# Antibody Fv design against a colicin E3/pyocin S6 family cytotoxin

The target is a colicin E3/pyocin S6 family cytotoxin from Actinomycetes.

Target sequence: MVWSPIPEDCFLRNLRQIYKYGERRWVSEDGKRIYTWDGEHGGEVEVYDKRGRHLGVVHPFSRALIKPAVRGRSIDV

Starting Fv, with heavy and light chains each numbered sequentially: VH: EVKLQESGPSLVKPSQTLSLTCSVTGDVDPELLYSWIRQFPGNRLEYMGFVLEGNNAHYNPSLKSRISITRDTSKNQYYLDLNSVTTEDTAVYYCANTYGEYWGQGTTVTVSS VL: DIELTQSPATLSVTPGNSVSISCRASQSVTYSGGVNMLFWYQQKSHESPRLLIKYASQLESGIPSRFSGSGSGTDFTLSINSVETEDLAVYFCQQSLRPPVTFGGGTKLEIK

This is the structural model for those sequences.
Amino acid sequence: MVWSPIPEDCFLRNLRQIYKYGERRWVSEDGKRIYTWDGEHGGEVEVYDKRGRHLGVVHPFSRALIKPAVRGRSIDV
Amino acid sequence: EVKLQESGPSLVKPSQTLSLTCSVTGDVDPELLYSWIRQFPGNRLEYMGFVLEGNNAHYNPSLKSRISITRDTSKNQYYLDLNSVTTEDTAVYYCANTYGEYWGQGTTVTVSS
Amino acid sequence: DIELTQSPATLSVTPGNSVSISCRASQSVTYSGGVNMLFWYQQKSHESPRLLIKYASQLESGIPSRFSGSGSGTDFTLSINSVETEDLAVYFCQQSLRPPVTFGGGTKLEIK
């Protein structure tokens, strides 16, 4: 299994990175969105709201929504 | 609904810097990214770049030495500076969100002595 | 850079007939997981481009259903079923898979 690295042109590289529960997370400027990087599926950016509820998958270059929210998916905040 | 409006000079002399402003109004989503795109005589479109957080930007490599795109989020304004212009930079200049859902009406800039 | 080649450059049609416009990419514009980062725009004279089709095949809200998109990888098609006179425009494809974002050269649709 190949883990895809974060692309050089990924918008995450311009956001504040934090660690929580041993995992990297990125926080939007207004604090309302949390992003994570999933390298398993060719590289995907997962988006969560400030309460940890899943909002979907966005493109690493453009931030365009490419997959919708998955019901019940969340992260601990 | 989001509205975009380009503003700036319509005539610029060769070797000068072209400076344009994109003003974004309406129901603004702070997660949207905004781009500059120009259209040459003859319809060819060229993507110029877009600005990210911290005034970092992605630029078309063909323009990288001459272009600067910045933002002021308190004003919802996005700025294009294109240095050392020539007549080849004569075009209609658009701002748009990066997904292409919202476009300004465009501003025609002529580079002429 | 990913080059996009549109064909034909000009297309003349009688209203009521159907047409297709081709966009061929120099390399795949399919994102991991099968999402095509390919978009179609319509531009009427003296107007800004208007988004028609997202992700190769998803119709943008407010666009008439006679427009459709298909394709994957490197080969994409915009179809207009039963062309109307208001469809007189230049049509562009665009990829946003990899920077720099690039556009096709455009296809001018003319009405006979």

All structures here are predicted, and each shift in binding is a model's estimate rather than a measurement.

## 1. Heavy Phe50Arg

Heavy Phe50 in CDR-H2 rests against target Phe61. With arginine in its place the mutant ranks lower, and the starting design remains the baseline. The model cannot place the mutant reliably, so its contacts are unknown. A flexible, charged side chain is probably a poor substitute in an aromatic pairing.

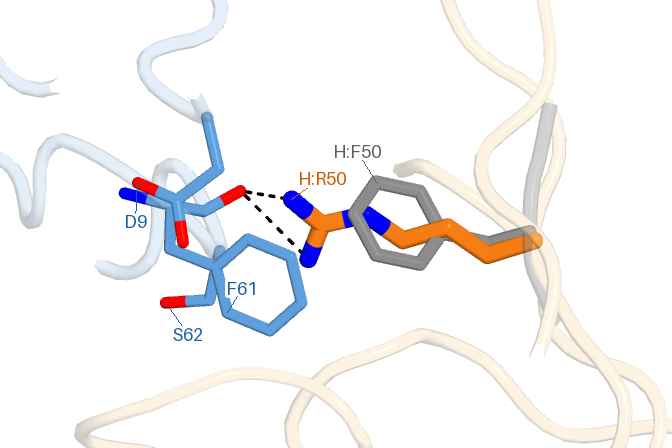
Heavy Phe50Arg, with the old side chain gray, the new one orange, and target Asp9, Phe61 and Ser62 blue. Throughout, dashed lines are the polar contacts of just the one model drawn; the description keeps to bonds found in a majority of the models.

## 2. Light Leu97Asn

Light Leu97 in CDR-L3 only grazes target His59 and Phe61. Asparagine is computed to be strongly favorable and joins the baseline. It hydrogen-bonds to target His59, suggesting that an amide suits this polar ring better than a loosely fitting hydrocarbon. Elsewhere, the heavy Gly54 backbone gains a bond to target Glu29, while heavy Glu31 loses its backbone bond to target Arg63 and heavy Thr98 leaves target Ser62.

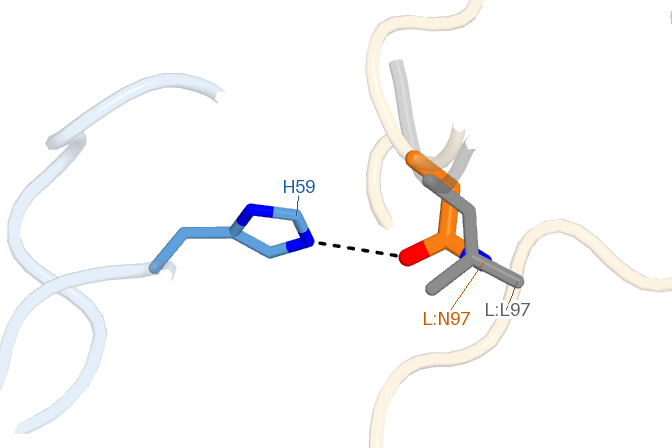
Light Leu97Asn beside target His59.

## 3. Heavy Glu53Asp, light Tyr31Ile and light Ser32His

Heavy Glu53 in CDR-H2 touches target Leu15 and Glu29 and forms a salt bridge with Arg63. In CDR-L1, light Tyr31 lies against target His59, Pro60 and Ile66 and bonds to the Gly43 backbone. Light Ser32 bonds to the target His41 backbone and touches Gly42.

The combination ranks lower and is dropped. Heavy Asp53 keeps the salt bridge, though near the like charge of target Glu29, and light His32 keeps serine's contacts. Light Ile31 reaches only target Ile66. Losing the tyrosine's broad contact is a plausible cause, but it is not isolated.

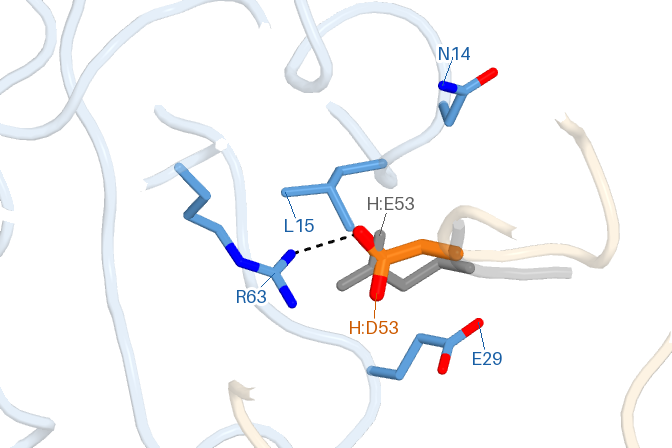
Heavy Glu53Asp among target Asn14, Leu15, Glu29 and Arg63.

## 4. Light Gly34Thr

Light Gly34 in CDR-L1 has no consistent contact with the target. The threonine mutant ranks about level with the baseline and is not kept. Threonine finds no partner either, which may explain the indifference, although light Ser32 loses its bond to the target His41 backbone.

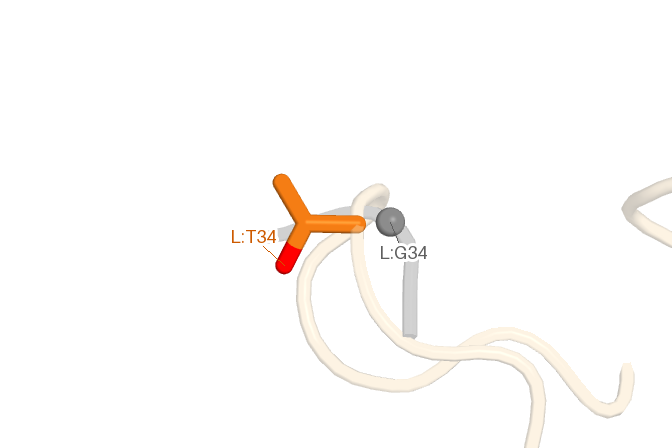
Light Gly34Thr, with no target residue near enough to draw.

## 5. Light Ser32Tyr

Light Ser32 bonds to the target His41 backbone and sits against Gly42. Tyrosine is computed to be roughly neutral, so serine stays. The ring keeps the contact with target Gly42 but lacks the bond. Meanwhile, heavy Glu31 gains a bond to target Ser28 and heavy Leu52 meets target Asn14. The lost bond seems either minor or compensated.

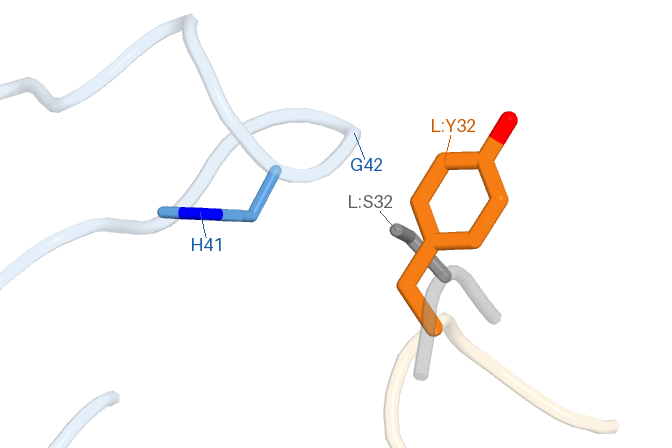
Light Ser32Tyr beside target His41 and Gly42.

## 6. Heavy Glu53Val, light Tyr55Val and light Arg98Leu

Heavy Glu53 pairs with target Arg63, light Tyr55 in CDR-L2 bonds to the target Leu65 backbone, and light Arg98 in CDR-L3 brushes target Phe61. Making all three aliphatic is computed to be strongly unfavorable, and the baseline stands. No dependable pose emerges. Valine can supply neither the salt bridge nor a side-chain hydrogen bond, which may account for the drop, though the changes cannot be separated.

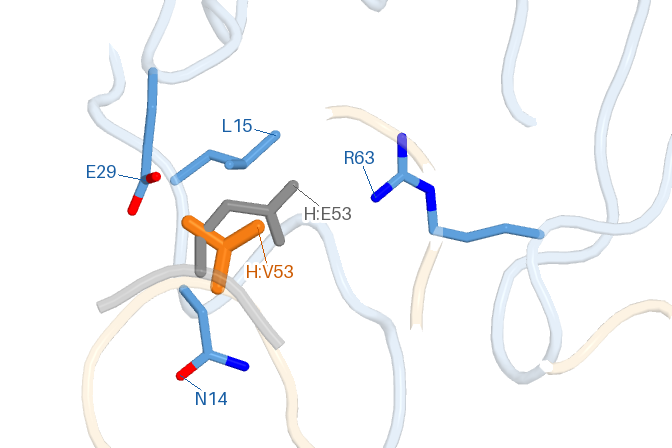
Heavy Glu53Val with target Asn14, Leu15, Glu29 and Arg63.

## 7. Light Pro99Trp

Light Pro99 in CDR-L3 nestles against target Asp9 and Phe61. The tryptophan mutant ranks far lower, so proline remains. Tryptophan still touches target Phe61 but loses Asp9. Among other shifts, light Asn97 loses its bond to target His59 and heavy His58 comes off target Phe61. The compact, rigid proline probably shapes the loop, while a bulky indole disturbs its neighbors.

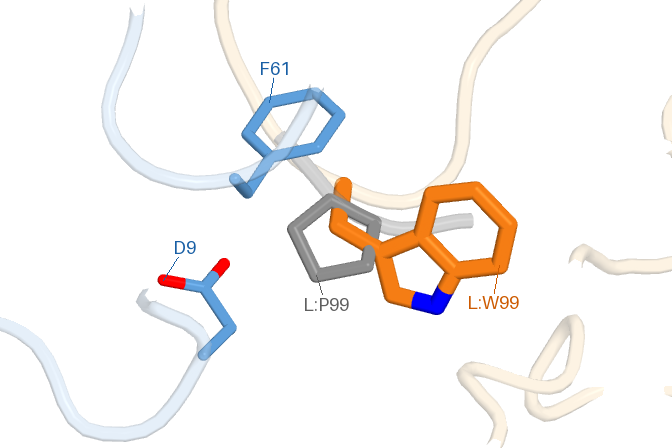
Light Pro99Trp next to target Asp9 and Phe61.

## 8. Light Ser96Ile

Light Ser96 in CDR-L3 makes only glancing contact with target His59, Phe61 and Ser62. Isoleucine ranks higher and is carried forward. It fits against target Ser62, and light Met37 now reaches target Ile66, although heavy Tyr99 lets go of target Arg63. The branched side chain likely fills space that serine leaves open.

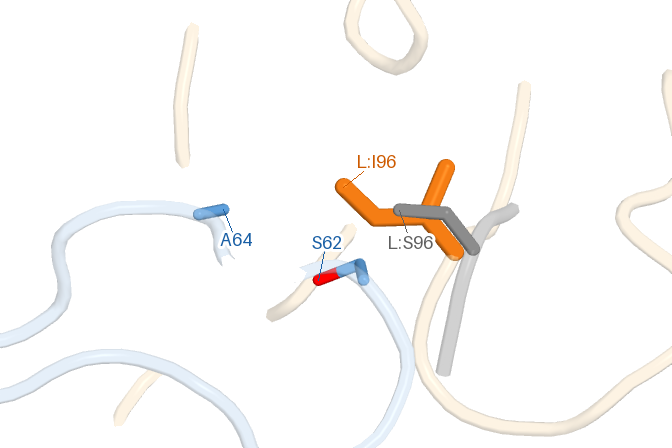
Light Ser96Ile near target Ser62 and Ala64.

## 9. Light Met37Arg, Asn97Val and Pro99Tyr

Light Met37 in CDR-L1 touches target His59 and Ile66. Light Asn97 bonds to target His59 through both side chain and backbone, and light Pro99 meets target Asp9 and Phe61. Together the changes are computed to be strongly unfavorable, and none is kept. The pose is too uncertain to read. Added charge, the missing amide and extra bulk in place of proline could each contribute.

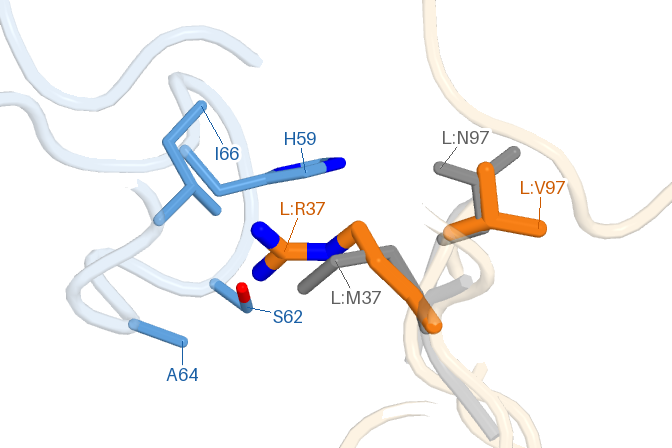
Light Met37Arg and Asn97Val laid onto the earlier design's pose, with target His59, Ser62, Ala64 and Ile66.

## 10. Heavy Leu52Gln, light Tyr31Phe and light Ile96Ser

Heavy Leu52 in CDR-H2 skims target Phe11, Asn14 and Arg63. Light Tyr31 bonds to the backbone of target Gly42 and Gly43, and light Ile96 touches target Ser62.

This mutant ranks lower, leaving the baseline unchanged. Heavy Gln52 gains a bond to target Arg63, while heavy Glu31 loses one to target Tyr35. Light Phe31 keeps the ring contacts without the hydrogen bonds, and light Ser96 hardly reaches the target. Reversing mutant 8 probably contributes, and the missing tyrosine hydroxyl may too.

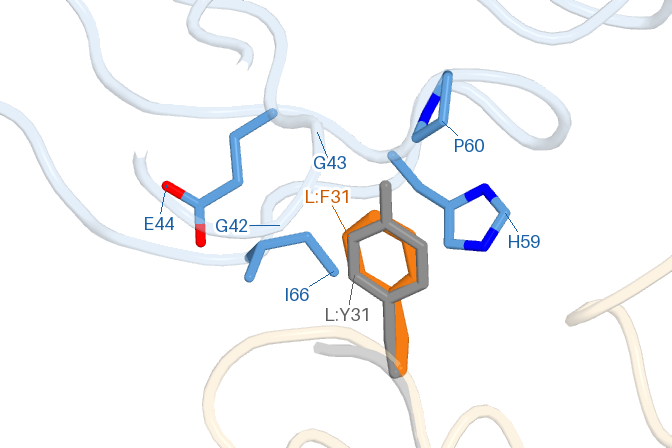
Light Tyr31Phe among target Gly42, Gly43, Glu44, His59, Pro60 and Ile66.

## 11. Heavy Asn55Gly, heavy Tyr99Asp and light Ile96Met

Heavy Asn55 in CDR-H2 has no regular target partner, heavy Tyr99 in CDR-H3 leans on target Ala64, and light Ile96 meets target Ser62. The set ranks far lower and is discarded. Heavy Gly55 stays out of contact, heavy Asp99 and light Met96 only graze the target, and heavy Glu31 loses its bond to target Tyr35. Looser packing at two sites is a likely cause, with no single change isolated.

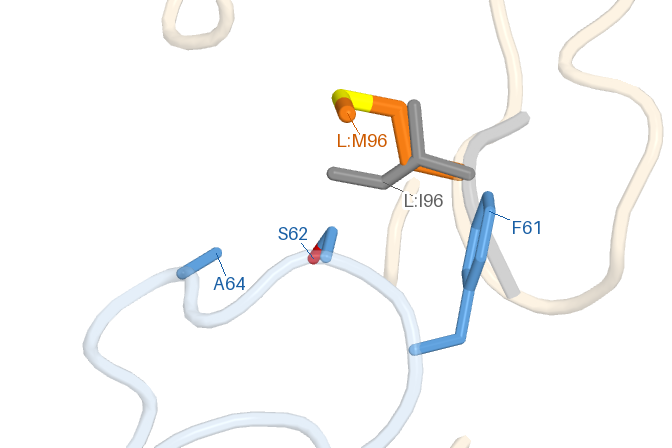
Light Ile96Met with target Phe61, Ser62 and Ala64.

## 12. Heavy Leu33Pro, light Ile96Ser and light Asn97Leu

Heavy Leu33 in CDR-H1 lies against target Arg63, while light Ile96 and Asn97 engage target Ser62 and His59, respectively. The mutant is computed to be strongly unfavorable, so the baseline holds. Its contacts cannot be assigned with confidence. It undoes both earlier gains, which probably explains much of the fall, and the proline's share is unresolved here.

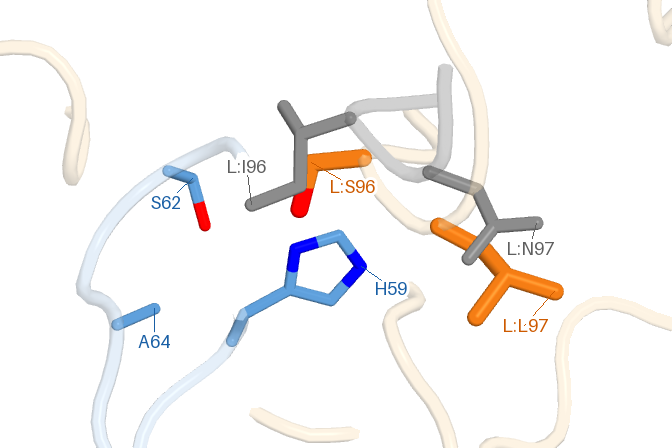
Light Ile96Ser and Asn97Leu near target His59, Ser62 and Ala64.

## 13. Heavy Glu53Thr

Heavy Glu53 touches target Leu15 and Glu29 and pairs with Arg63. Threonine alone ranks far lower, and glutamate is retained. Threonine bonds to the target Asn14 backbone and touches Asn14 and Glu29, but the salt bridge and the Leu15 contact are gone. A short, neutral side chain apparently cannot replace glutamate's charge and reach, even with a new hydrogen bond.

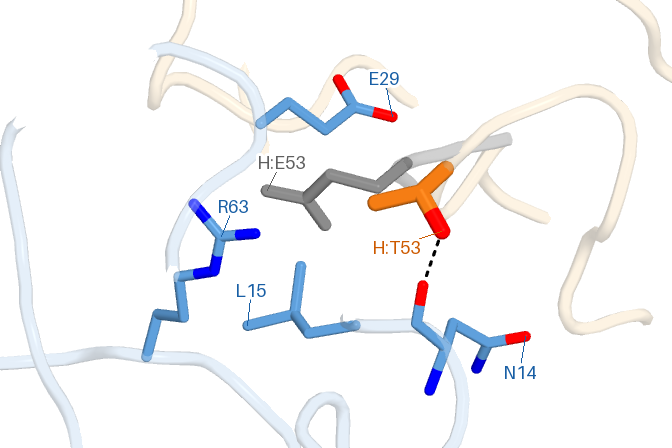
Heavy Glu53Thr among target Asn14, Leu15, Glu29 and Arg63.

## 14. Heavy Leu33Pro

Heavy Leu33, which touches target Arg63, now changes on its own. Proline is computed to be unfavorable and is not adopted. It still touches target Arg63, but heavy Glu53 loses its salt bridge to that residue, and heavy Glu31 sits near the like charge of target Asp30. Proline's backbone constraint may unsettle the surrounding charge pairs.

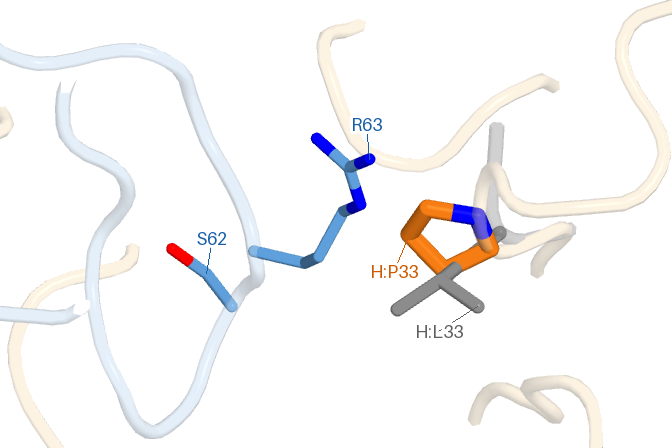
Heavy Leu33Pro beside target Ser62 and Arg63.

## 15. Light Thr30Gln, Gly34Thr and Ile96Val

Light Thr30 and Gly34 in CDR-L1 make no lasting target contact, while light Ile96 rests on target Ser62. The mutant ranks higher, and all three changes enter the baseline. Light Val96 keeps that contact, and light Gln30 and Thr34 find no partner, so the contacts do not explain the gain. Light Gly34Thr alone is neutral on an earlier baseline, and no single change can take the credit here.

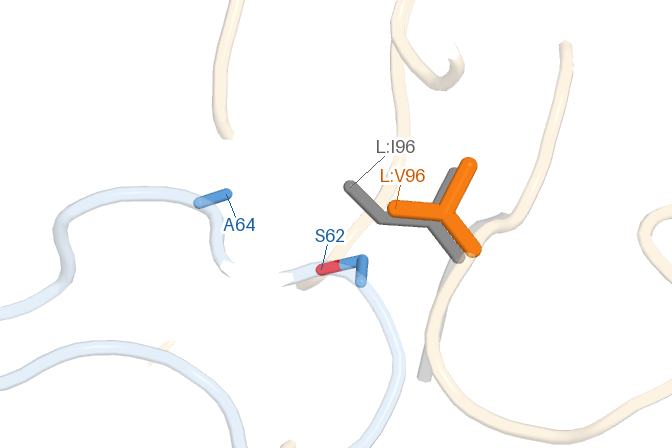
Light Ile96Val near target Ser62 and Ala64.

## 16. Light Ser32Tyr

In this baseline, light Ser32 bonds to the target Gly42 backbone. Tyrosine again ranks about the same, and serine stays. The ring lies against target His41 and Gly42, and light Asn97 gains a backbone bond to target His59. Packing and hydrogen bonding seem to be a roughly even trade here.

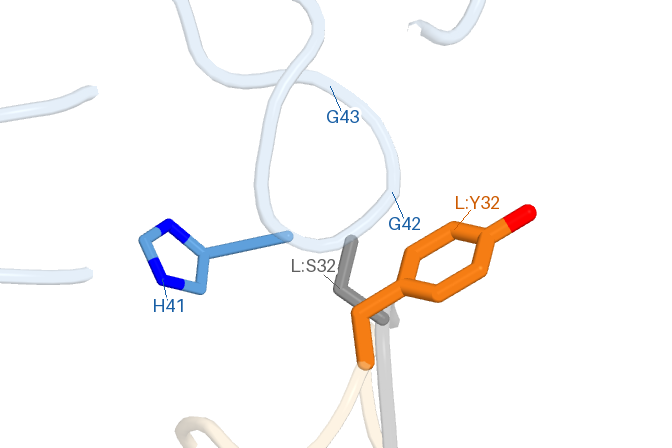
Light Ser32Tyr with target His41, Gly42 and Gly43.

## The resulting design

Mutant 15 is the best overall, carrying light Thr30Gln, Gly34Thr, Ser96Val and Leu97Asn with an unchanged heavy chain. It ranks far higher than the start, and its interface is predicted with confidence.

Final sequence: VH: EVKLQESGPSLVKPSQTLSLTCSVTGDVDPELLYSWIRQFPGNRLEYMGFVLEGNNAHYNPSLKSRISITRDTSKNQYYLDLNSVTTEDTAVYYCANTYGEYWGQGTTVTVSS VL: DIELTQSPATLSVTPGNSVSISCRASQSVQYSGTVNMLFWYQQKSHESPRLLIKYASQLESGIPSRFSGSGSGTDFTLSINSVETEDLAVYFCQQVNRPPVTFGGGTKLEIK

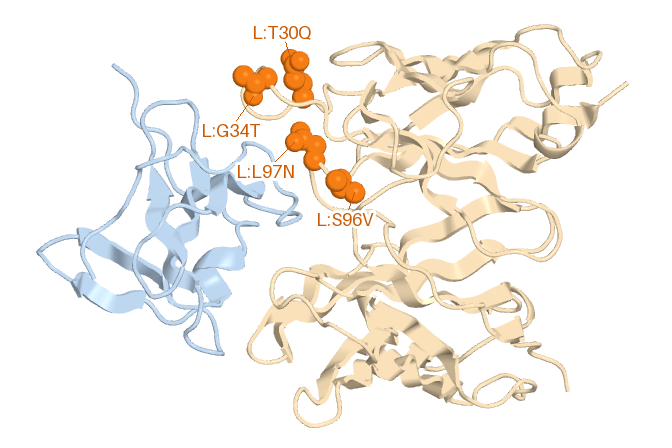
The final complex, with the target pale blue, the binder pale orange and the side chains that differ from the start as orange spheres.

## What this target wants from a binder

The predictions favor a binder that covers the target from His59 to Ile66. At target His59 they prefer a hydrogen-bonding partner, light Asn97, over leucine. At target Ser62 they favor a compact, branched side chain at light 96, either isoleucine or valine. Around target Phe61 they favor keeping aromatic heavy Phe50 and rigid light Pro99.

Target Arg63 is met by two acids, heavy Glu31 and Glu53, with heavy Leu33 alongside. Heavy Glu53 is favored despite lying near target Glu29. Heavy Glu31 also pairs with target Arg33, and framework heavy Arg71 with target Glu29, though neither position is varied. Tyrosines at light 31, light 55 and heavy 99 look worth keeping, on the weaker evidence of combined changes. Light 32 and 34 tolerate the single changes tried.

The predictions disfavor a positive charge at heavy 50, a short neutral residue at heavy 53, proline at heavy 33 and a large aromatic at light 99.